A nanobody on the β-strands of an OB-fold protein from Actinomadura madurae

The target is a Zn-ribbon domain-containing OB-fold protein from the bacterium Actinomadura madurae; the sequence shown may be only one domain of it. The OB fold is a small β-barrel found in many proteins that bind nucleic acids or sugars. The binder is a nanobody, a single antibody domain that makes most of its contacts through three loops, CDR1 to CDR3. Structures and binding outcomes alike were computed by a prediction model, and none was measured.

Target sequence: MSGRARLSSYVINHVPAPGYAGDVPYVIAIVQLDEGPRMITNLVDVPPDPRALPLDLPLELVIEPRGDQALPLFRPVPEARP

Starting binder sequence: EVQLVESGGGLVQAGDSLRLSCTASGRTLSGGLWAWFRQAPGKEREFVSVIYVIYGLYDYADSVRGRFSISADSAKNTVYLQMNSLKPEDTAVYYCAVSRNPRSINYWNLDNWDHWGQGTQVTVSS

Structure prediction before any mutation:
């Protein structure tokens, strides 16, 4: 797996879903993996602002530990981060 | 505790339309990510469509994009799959699935889905 993706669509959520422990606002995104499949994930290390979230924004994988699991999240590649 | 019941399958001819329903009990639609999968004889179960109801996010497998449409009616606790321009290759058992509180879900990974319905048969004759 390349660990690369592009932003397909997103929602900026200002009200936490039940059980969500992180800060609001946060970004929920559909991302297109370079390998072909799509997935829903959170974006990290990006302002939750439409100006920072253009279509096809290049993204890279970030593994977030969650207990005994590892969550694949995504962030803008370094060149695309503000 | 969550139970999913699919309905609306049947035998149709190529080019016809059909609407599948998935009614949930034990859980509201707002509590998760909901999907349709299908499995043709001798093939692996494959992703068809997904909806994240409370966020209005949805997606489709490329093979059905433009022909199928996913939707939800929270008052009826039901997710729908509208299937238009059906083709013989759409013949399969269609399954409804849900993932609780999804934070990161690869749709094509069957292990990401917590509950499955028993399926409804769709047969498209030429």
């Amino acid at each position: 797996m390349s660990g690369r993706a592009r932003l397909s669509s997103y929602v900026i959520n200002h009200v936490p879903a039940p059980g969500y422990a992180g800060d609001v606002p946060y970004v929920i995104a559909i991302v297109q993996l370079d390998e072909g499949p799509r997935m829903i994930t959170n974006l990290v290390d990006v302002p939750p602002d439409p100006r920072a979230l253009p279509l096809d924004l290049p993204l890279e994988l970030v593994i977030e530990p969650r207990g005994d699991q590892a969550l694949p999240l995504f962030r803008p590649v370094p060149e695309a981060r503000p | 505790e969550v139970q999913l019941v699919e309905s609306g399958g049947g035998l149709v001819q190529a080019g016809d339309s059909l609407r599948l329903s998935c009614t949930a009990s034990g859980r509201t639609l707002s509590g998760g990510l909901w999907a349709w999968f299908r499995q043709a004889p001798g093939k692996e179960r494959e992703f068809v469509s997904v909806i994240y109801v409370i966020y209005g996010l949805y997606d489709y497998a490329d093979s059905v994009r433009g022909r199928f449409s996913i939707s939800a009616d929270s008052a009826k606790n039901t997710v729908y799959l509208q299937m238009n321009s059906l083709k013989p290759e759409d013949t399969a058992v269609y399954y409804c699935a849900v993932s609780r509180n999804p934070r990161s879900i690869n749709y094509w990974n069957l292990d990401n889905w917590d509950h499955w319905g028993q399926g409804t048969q769709v047969t498209v004759s030429s």

Residues are numbered sequentially along each chain as shown. The site lies mostly on target strands and mixes greasy and charged surface. Ile40 sits near the middle, with Val11, Ile28 and Ile30 close by, while Arg38 supplies a positive charge. In the starting model, the binder's Leu33, Tyr52 and Tyr107 packed on Ile40, Leu57 covered the neighboring hydrophobic residues, and Asp59 and Asp62 formed salt bridges with Arg38. Arg103, in CDR3, reached Asn42, Glu64 and Leu71. Below, the parent sequence means the best design so far, and each mutant is compared with it.

1. With Leu57→Phe on this binder, the mutant was predicted to bind the target more loosely than the parent sequence, which was kept. Leu57, in CDR2, had packed on the target's Tyr10, Val11, Ile28 and Ile30. The model could not place Phe57 reliably. Both side chains are hydrophobic, so the larger size of phenylalanine is the likelier problem.

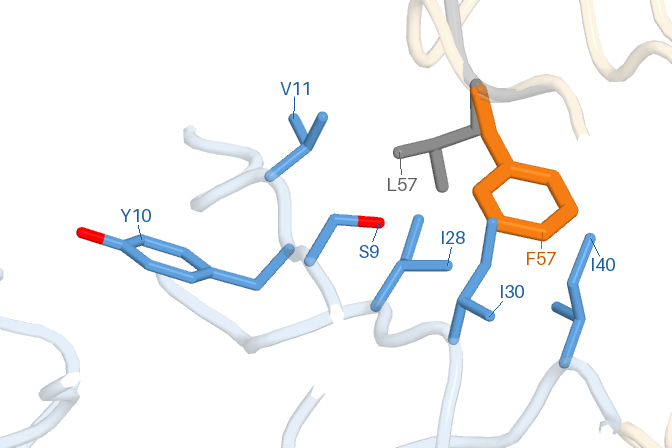
Close-up of Leu57→Phe, laid onto the earlier design's pose, with the old side chain in gray, the new one in orange and target residues including Tyr10, Val11, Ile28 and Ile30 in blue. These views use one predicted model apiece and draw its polar contacts as dashes; only those that persist from model to model count as bonds in the text.

2. The Leu33→Pro/Tyr52→Trp mutant, modelled in complex with the target, was seemingly a weaker binder, and neither change was carried forward. Leu33 in CDR1 and Tyr52 in CDR2 had both packed on the target's Ile40. Neither replacement took up a dependable position in the model. Proline's rigidity may have disturbed CDR1, but the two changes were made together and their effects cannot be separated.

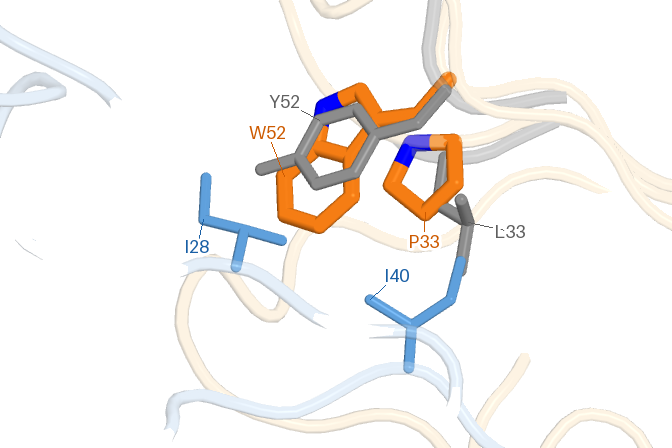
Close-up of Leu33→Pro and Tyr52→Trp near the target's Ile28 and Ile40.

3. In the event of Tyr52→Asn/Asn101→Gln, affinity for the target would probably decrease, so the parent sequence stood. Tyr52 had rested on Ile40 of the target, whereas Asn101, in CDR3, made only slight contact with the target's Pro18. Neither new side chain was placed with confidence. A small polar asparagine probably suits the greasy Ile40 poorly, though this mutant alone could not say which change mattered.

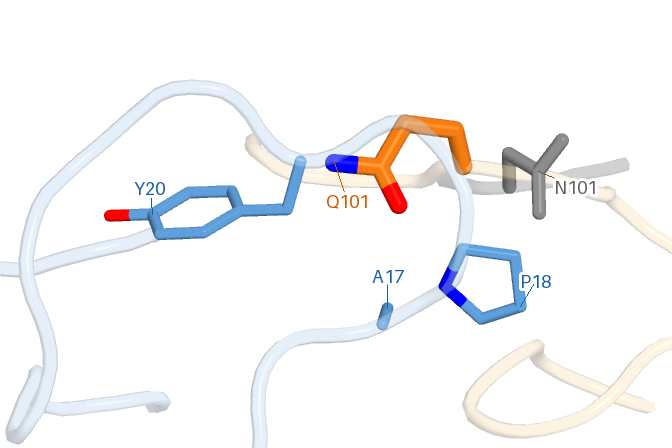
Close-up of Asn101→Gln near the target's Ala17, Pro18 and Tyr20.

4. With Tyr52→Asn/Ser104→Asp on this binder, the mutant was predicted to bind more loosely than the parent sequence, which again remained in place. Tyr52 had its contact with the target's Ile40; Ser104, in CDR3, had packed on Thr41 and Pro72 and hydrogen-bonded to the backbone of Pro72. Both new side chains were left without a clear position. Asp104 may have been unwelcome because it put a charge where a small, neutral side chain had fitted, but the pairing leaves that open.

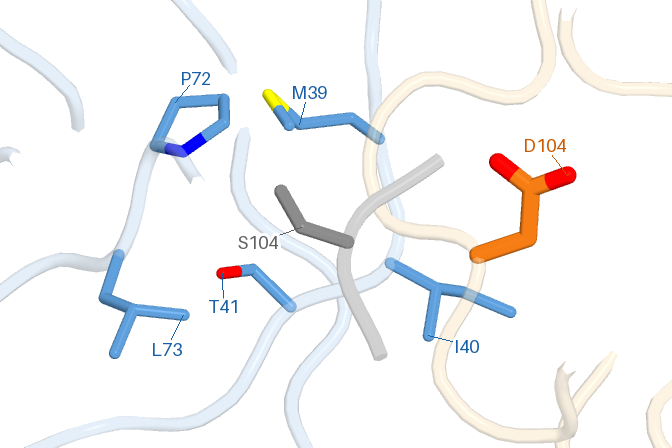
Close-up of Ser104→Asp, laid onto the earlier design's pose, near the target's Ile40, Thr41 and Pro72.

5. The Tyr52→His/Asp59→Arg mutant, modelled in complex with the target, was seemingly a weaker binder, and the parent sequence was retained. Tyr52 had packed on Ile40, and Asp59, also in CDR2, had packed on the target's Arg38 and formed a salt bridge with it. The model was unsure of both replacements. Arg59 would set positive charge against positive charge, a likely part of the loss, although His52 may have contributed.

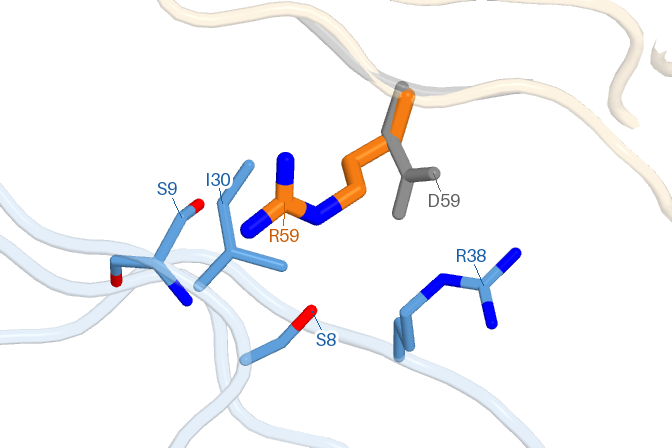
Close-up of Asp59→Arg, laid onto the earlier design's pose, near the target's Ser8, Ser9, Ile30 and Arg38.

6. In the event of Tyr55→His/Arg103→Lys, affinity for the target would probably stay put, and the parent sequence was kept. His55, in CDR2, still packed on the target's Val11, Asn13 and Ile28 but lost tyrosine's hydrogen bonds to Asn13 and Tyr26. Lys103 gave up the contacts with Asn42 and Leu71 and the salt bridge with Glu64, leaving only a slight touch on Ile40. Asp59 gained packing on Ile30. Perhaps the polar contacts of Arg103 were worth little overall, since losing them brought no predicted penalty in this pair.

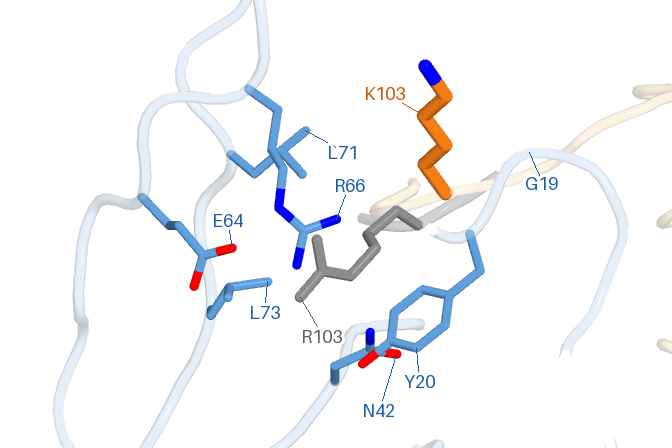
Close-up of Arg103→Lys near the target's Asn42, Glu64 and Leu71.

7. With Tyr52→Asn on this binder, the mutant was predicted to bind the target more loosely than the parent sequence, which did not change. Here the change stood alone. Tyr52 had packed on the target's Ile40, and Asn52 had no trustworthy placement. The result supports the idea that a short polar side chain is a poor partner for Ile40.

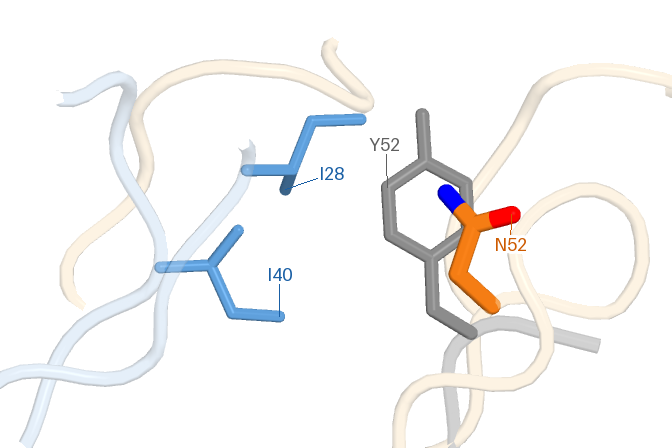
Close-up of Tyr52→Asn near the target's Ile28 and Ile40.

8. The Asp59→Gln mutant, modelled in complex with the target, was seemingly a weaker binder, and the change was dropped. Asp59 had paired with the target's Arg38 through a salt bridge as well as packing. Gln59 could not be positioned with any certainty. Glutamine is polar but neutral, so the missing negative charge is a reasonable explanation.

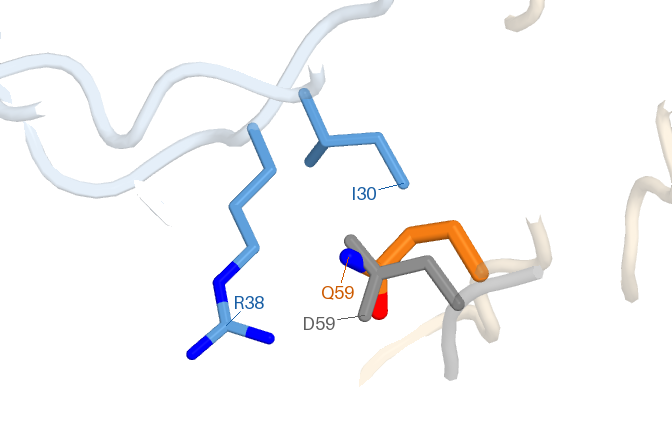
Close-up of Asp59→Gln near the target's Ile30 and Arg38.

9. In the event of Tyr107→Arg, affinity for the target would probably decrease, and the parent sequence stayed. Tyr107, in CDR3, had packed across the target's Arg38, Met39 and Ile40. The new arginine had no well-defined position. It would bring a second positive charge close to Arg38 in place of an aromatic ring, which probably counted against it.

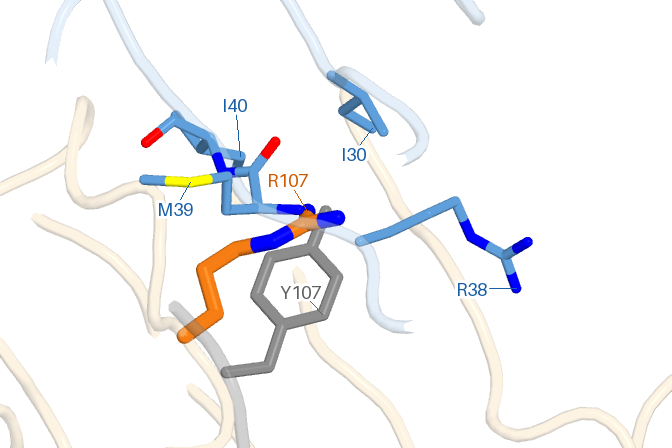
Close-up of Tyr107→Arg, laid onto the earlier design's pose, near the target's Arg38, Met39 and Ile40.

10. With Tyr52→Leu/Asp59→Gln on this binder, the mutant was predicted to bind more loosely than the parent sequence, so neither change was kept. Tyr52 had packed on Ile40 and Asp59 had formed its salt bridge with Arg38; the model gave no firm position for either replacement. Losing the charge at 59 is enough to account for a weaker prediction, as the earlier single change suggested, so this mutant says little about Leu52.

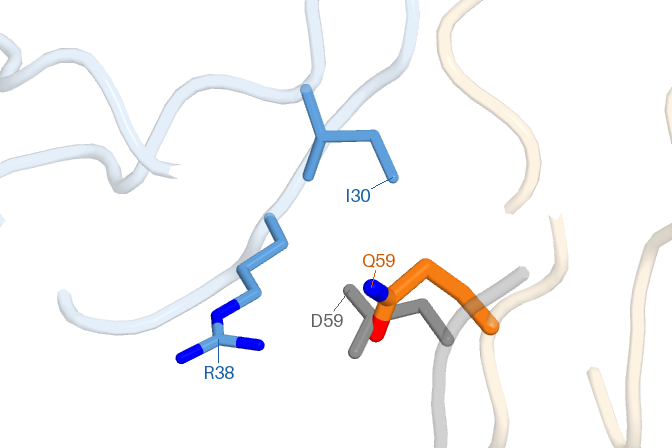
Close-up of Asp59→Gln, from the mutant that also carried Tyr52→Leu, near the target's Ile30 and Arg38.

11. The Arg103→Phe/Tyr107→Phe mutant, modelled in complex with the target, was seemingly a far stronger binder, and it became the new parent sequence. Phe103 gave up arginine's bonds to Asn42 and Glu64 but kept its packing on Leu71. Phe107 still covered Arg38, Met39 and Ile40, and added packing on Ile30 and a backbone-to-backbone hydrogen bond with Arg38. Nearby, Ser104 gained a backbone hydrogen bond with Ile40 and Ile105 packed on Ile40, while Leu57 lost Ile30 and Ser104 lost its packing on Thr41. More hydrophobic surface in CDR3 probably suited this greasy patch, but the credit cannot be divided between the two changes.

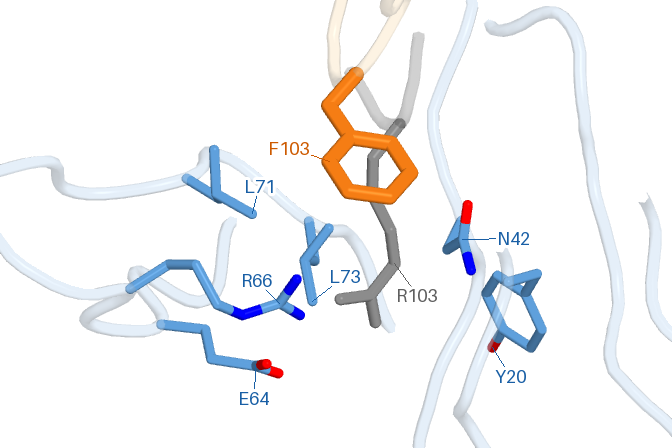
Close-up of Arg103→Phe near the target's Asn42, Glu64 and Leu71.

12. In the event of Tyr52→Leu, now tried alone on the new parent sequence, affinity for the target would probably decrease, and Tyr52 was kept. Leu52 packed on the target's Ile40 just as tyrosine had. The only contact lost was a hydrogen bond between Ser104 and the target's Thr41, so the contacts do not fully explain the result.

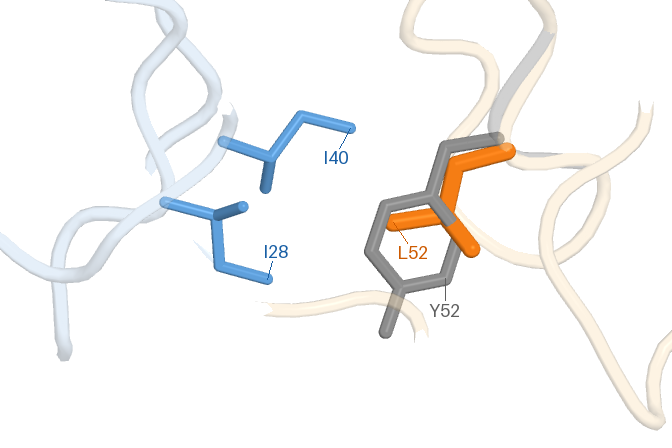
Close-up of Tyr52→Leu near the target's Ile28 and Ile40.

13. With Asn106→Asp/Trp108→Leu on this binder, the mutant was predicted to bind the target more tightly than the parent sequence, and both CDR3 changes were carried forward. Asn106 had made only slight contacts; Asp106 packed on the target's Pro37, and its side chain hydrogen-bonded to the backbone of Arg38. Trp108 had packed on Pro37 and Arg38, and Leu108 kept only Arg38. Elsewhere, Leu57 regained Ile30, the backbone of Tyr58 bonded to Ser9, and Asp59 bonded to Ser8. In exchange, Tyr55 lost Val11, Asp59 lost its packing on Arg38, and Ser104 lost its hydrogen bond to Thr41. A negative charge near Arg38 may have helped, though the two changes were not tested apart.

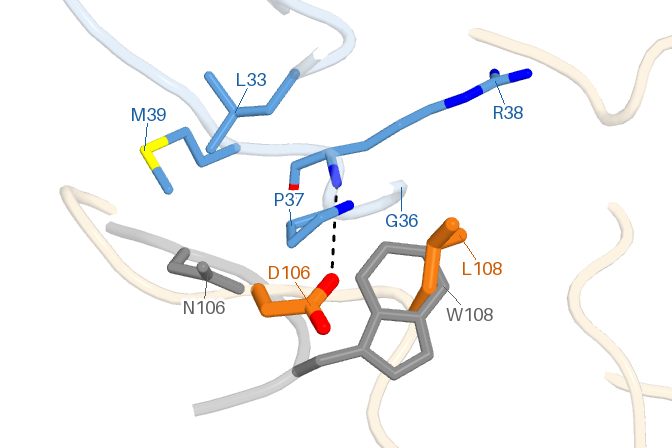
Close-up of Asn106→Asp and Trp108→Leu near the target's Pro37, Arg38 and Met39.

14. The Tyr52→Leu mutant, modelled in complex with the target, was seemingly a stronger binder, and it became the parent sequence. This was the same change as before on a different background. Leu52 again packed on the target's Ile40, and this time Phe107 gained packing on Ile40 as well. The Ser104 bond to Thr41, lost when leucine was first tried alone, was already absent from this parent, which may be why the change no longer carried a cost.

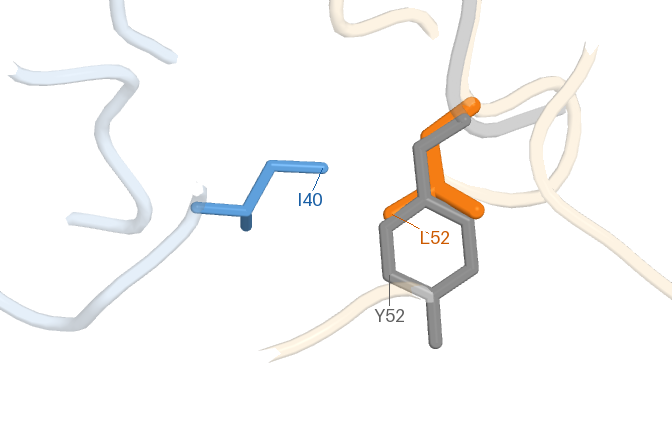
Close-up of Tyr52→Leu near the target's Ile40.

15. In the event of Gly31→Asp/Trp113→Tyr, affinity for the target would probably stay put, and the parent sequence was left alone. Gly31, in CDR1, and Trp113, in CDR3, had no lasting contact with the target, and neither did their replacements. Positions so detached from the interface would be expected to matter little.

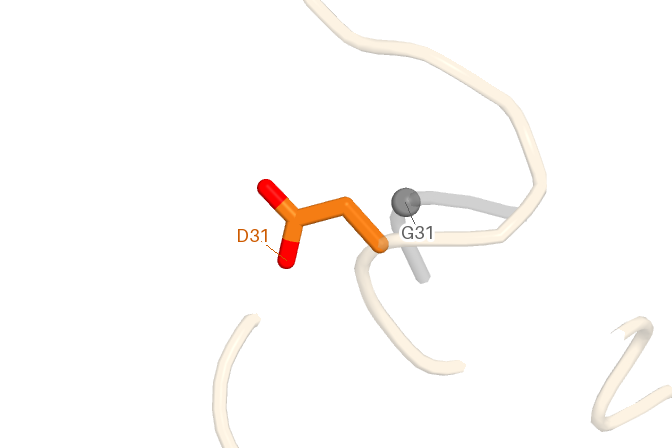
Close-up of Gly31→Asp, with no target residue close enough to be drawn.

16. With Leu57→Asn/Phe107→Trp on this binder, the mutant was predicted to bind far more loosely than the parent sequence, which was kept. Leu57 had packed on the target's Ser9, Tyr10, Val11, Ile30 and Ile40; Phe107 had packed on Ile30, Arg38, Met39 and Ile40 and shared a backbone hydrogen bond with Arg38. Neither new side chain could be located confidently. Polar asparagine in a greasy pocket is one probable cause, but the bulkier Trp107 may be another.

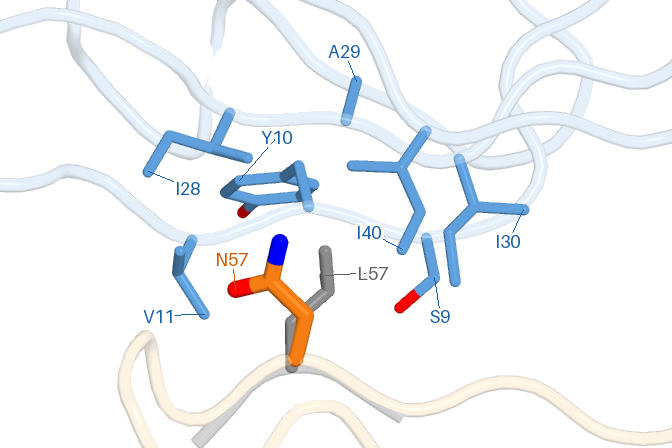
Close-up of Leu57→Asn, laid onto the earlier design's pose, near the target's Tyr10, Val11, Ile30 and Ile40.

17. The Leu33→Phe/Phe103→Trp mutant, modelled in complex with the target, was seemingly a far weaker binder, and the parent sequence remained. Leu33 had packed on the target's Ile40, and Phe103 on Ile28 and Ile40. Both replacements are hydrophobic but larger, and the model settled on no position for either. Crowding around Ile40 is a plausible reading, with the blame unassigned between them.

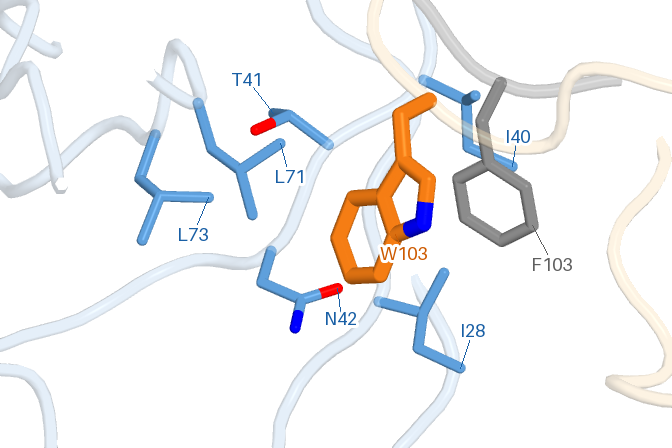
Close-up of Phe103→Trp near the target's Ile28, Ile40 and Leu71.

The best design was therefore the mutant from paragraph 14. It carried Tyr52→Leu, Arg103→Phe, Asn106→Asp, Tyr107→Phe and Trp108→Leu, and was predicted to bind far more tightly than the starting sequence.

Final binder sequence: EVQLVESGGGLVQAGDSLRLSCTASGRTLSGGLWAWFRQAPGKEREFVSVILVIYGLYDYADSVRGRFSISADSAKNTVYLQMNSLKPEDTAVYYCAVSRNPFSIDFLNLDNWDHWGQGTQVTVSS

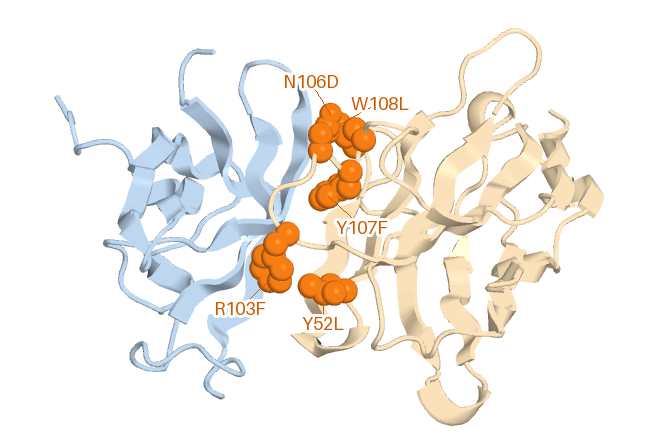
The whole final complex, with the target in pale blue, the binder in pale orange and the side chains that differ from the start as orange spheres.

What this target wants from a binder, as far as the predictions go, is a greasy core with negative charge beside it. The core gathers around the target's Ile40. There the predictions favor leucine at 33 and 57 and phenylalanine at 103 and 107. At 57, phenylalanine alone was predicted to weaken binding, and asparagine did no better in a pair. At 107, arginine alone was unfavorable. Tryptophan at 103 or 107 and proline or phenylalanine at 33 appeared only in weaker pairs, so the case against each is suggestive. Position 52 also faces Ile40: asparagine alone was unfavorable, while leucine helped only after the CDR3 changes at 106 and 108, a reminder that a change should be judged on its background.

The charged part centers on the target's Arg38. Asp59 is the best-supported choice, since neutral glutamine alone was predicted to weaken binding, and arginine fared no better in a pair. Asp62 also formed salt bridges with Arg6 and Arg38 in the final model, but was never varied. Asp106 and Leu108 are favored only as a pair. The predictions therefore advise against adding positive charge near Arg38, placing small polar side chains against Ile40, or assuming that a larger hydrophobic residue will fit better.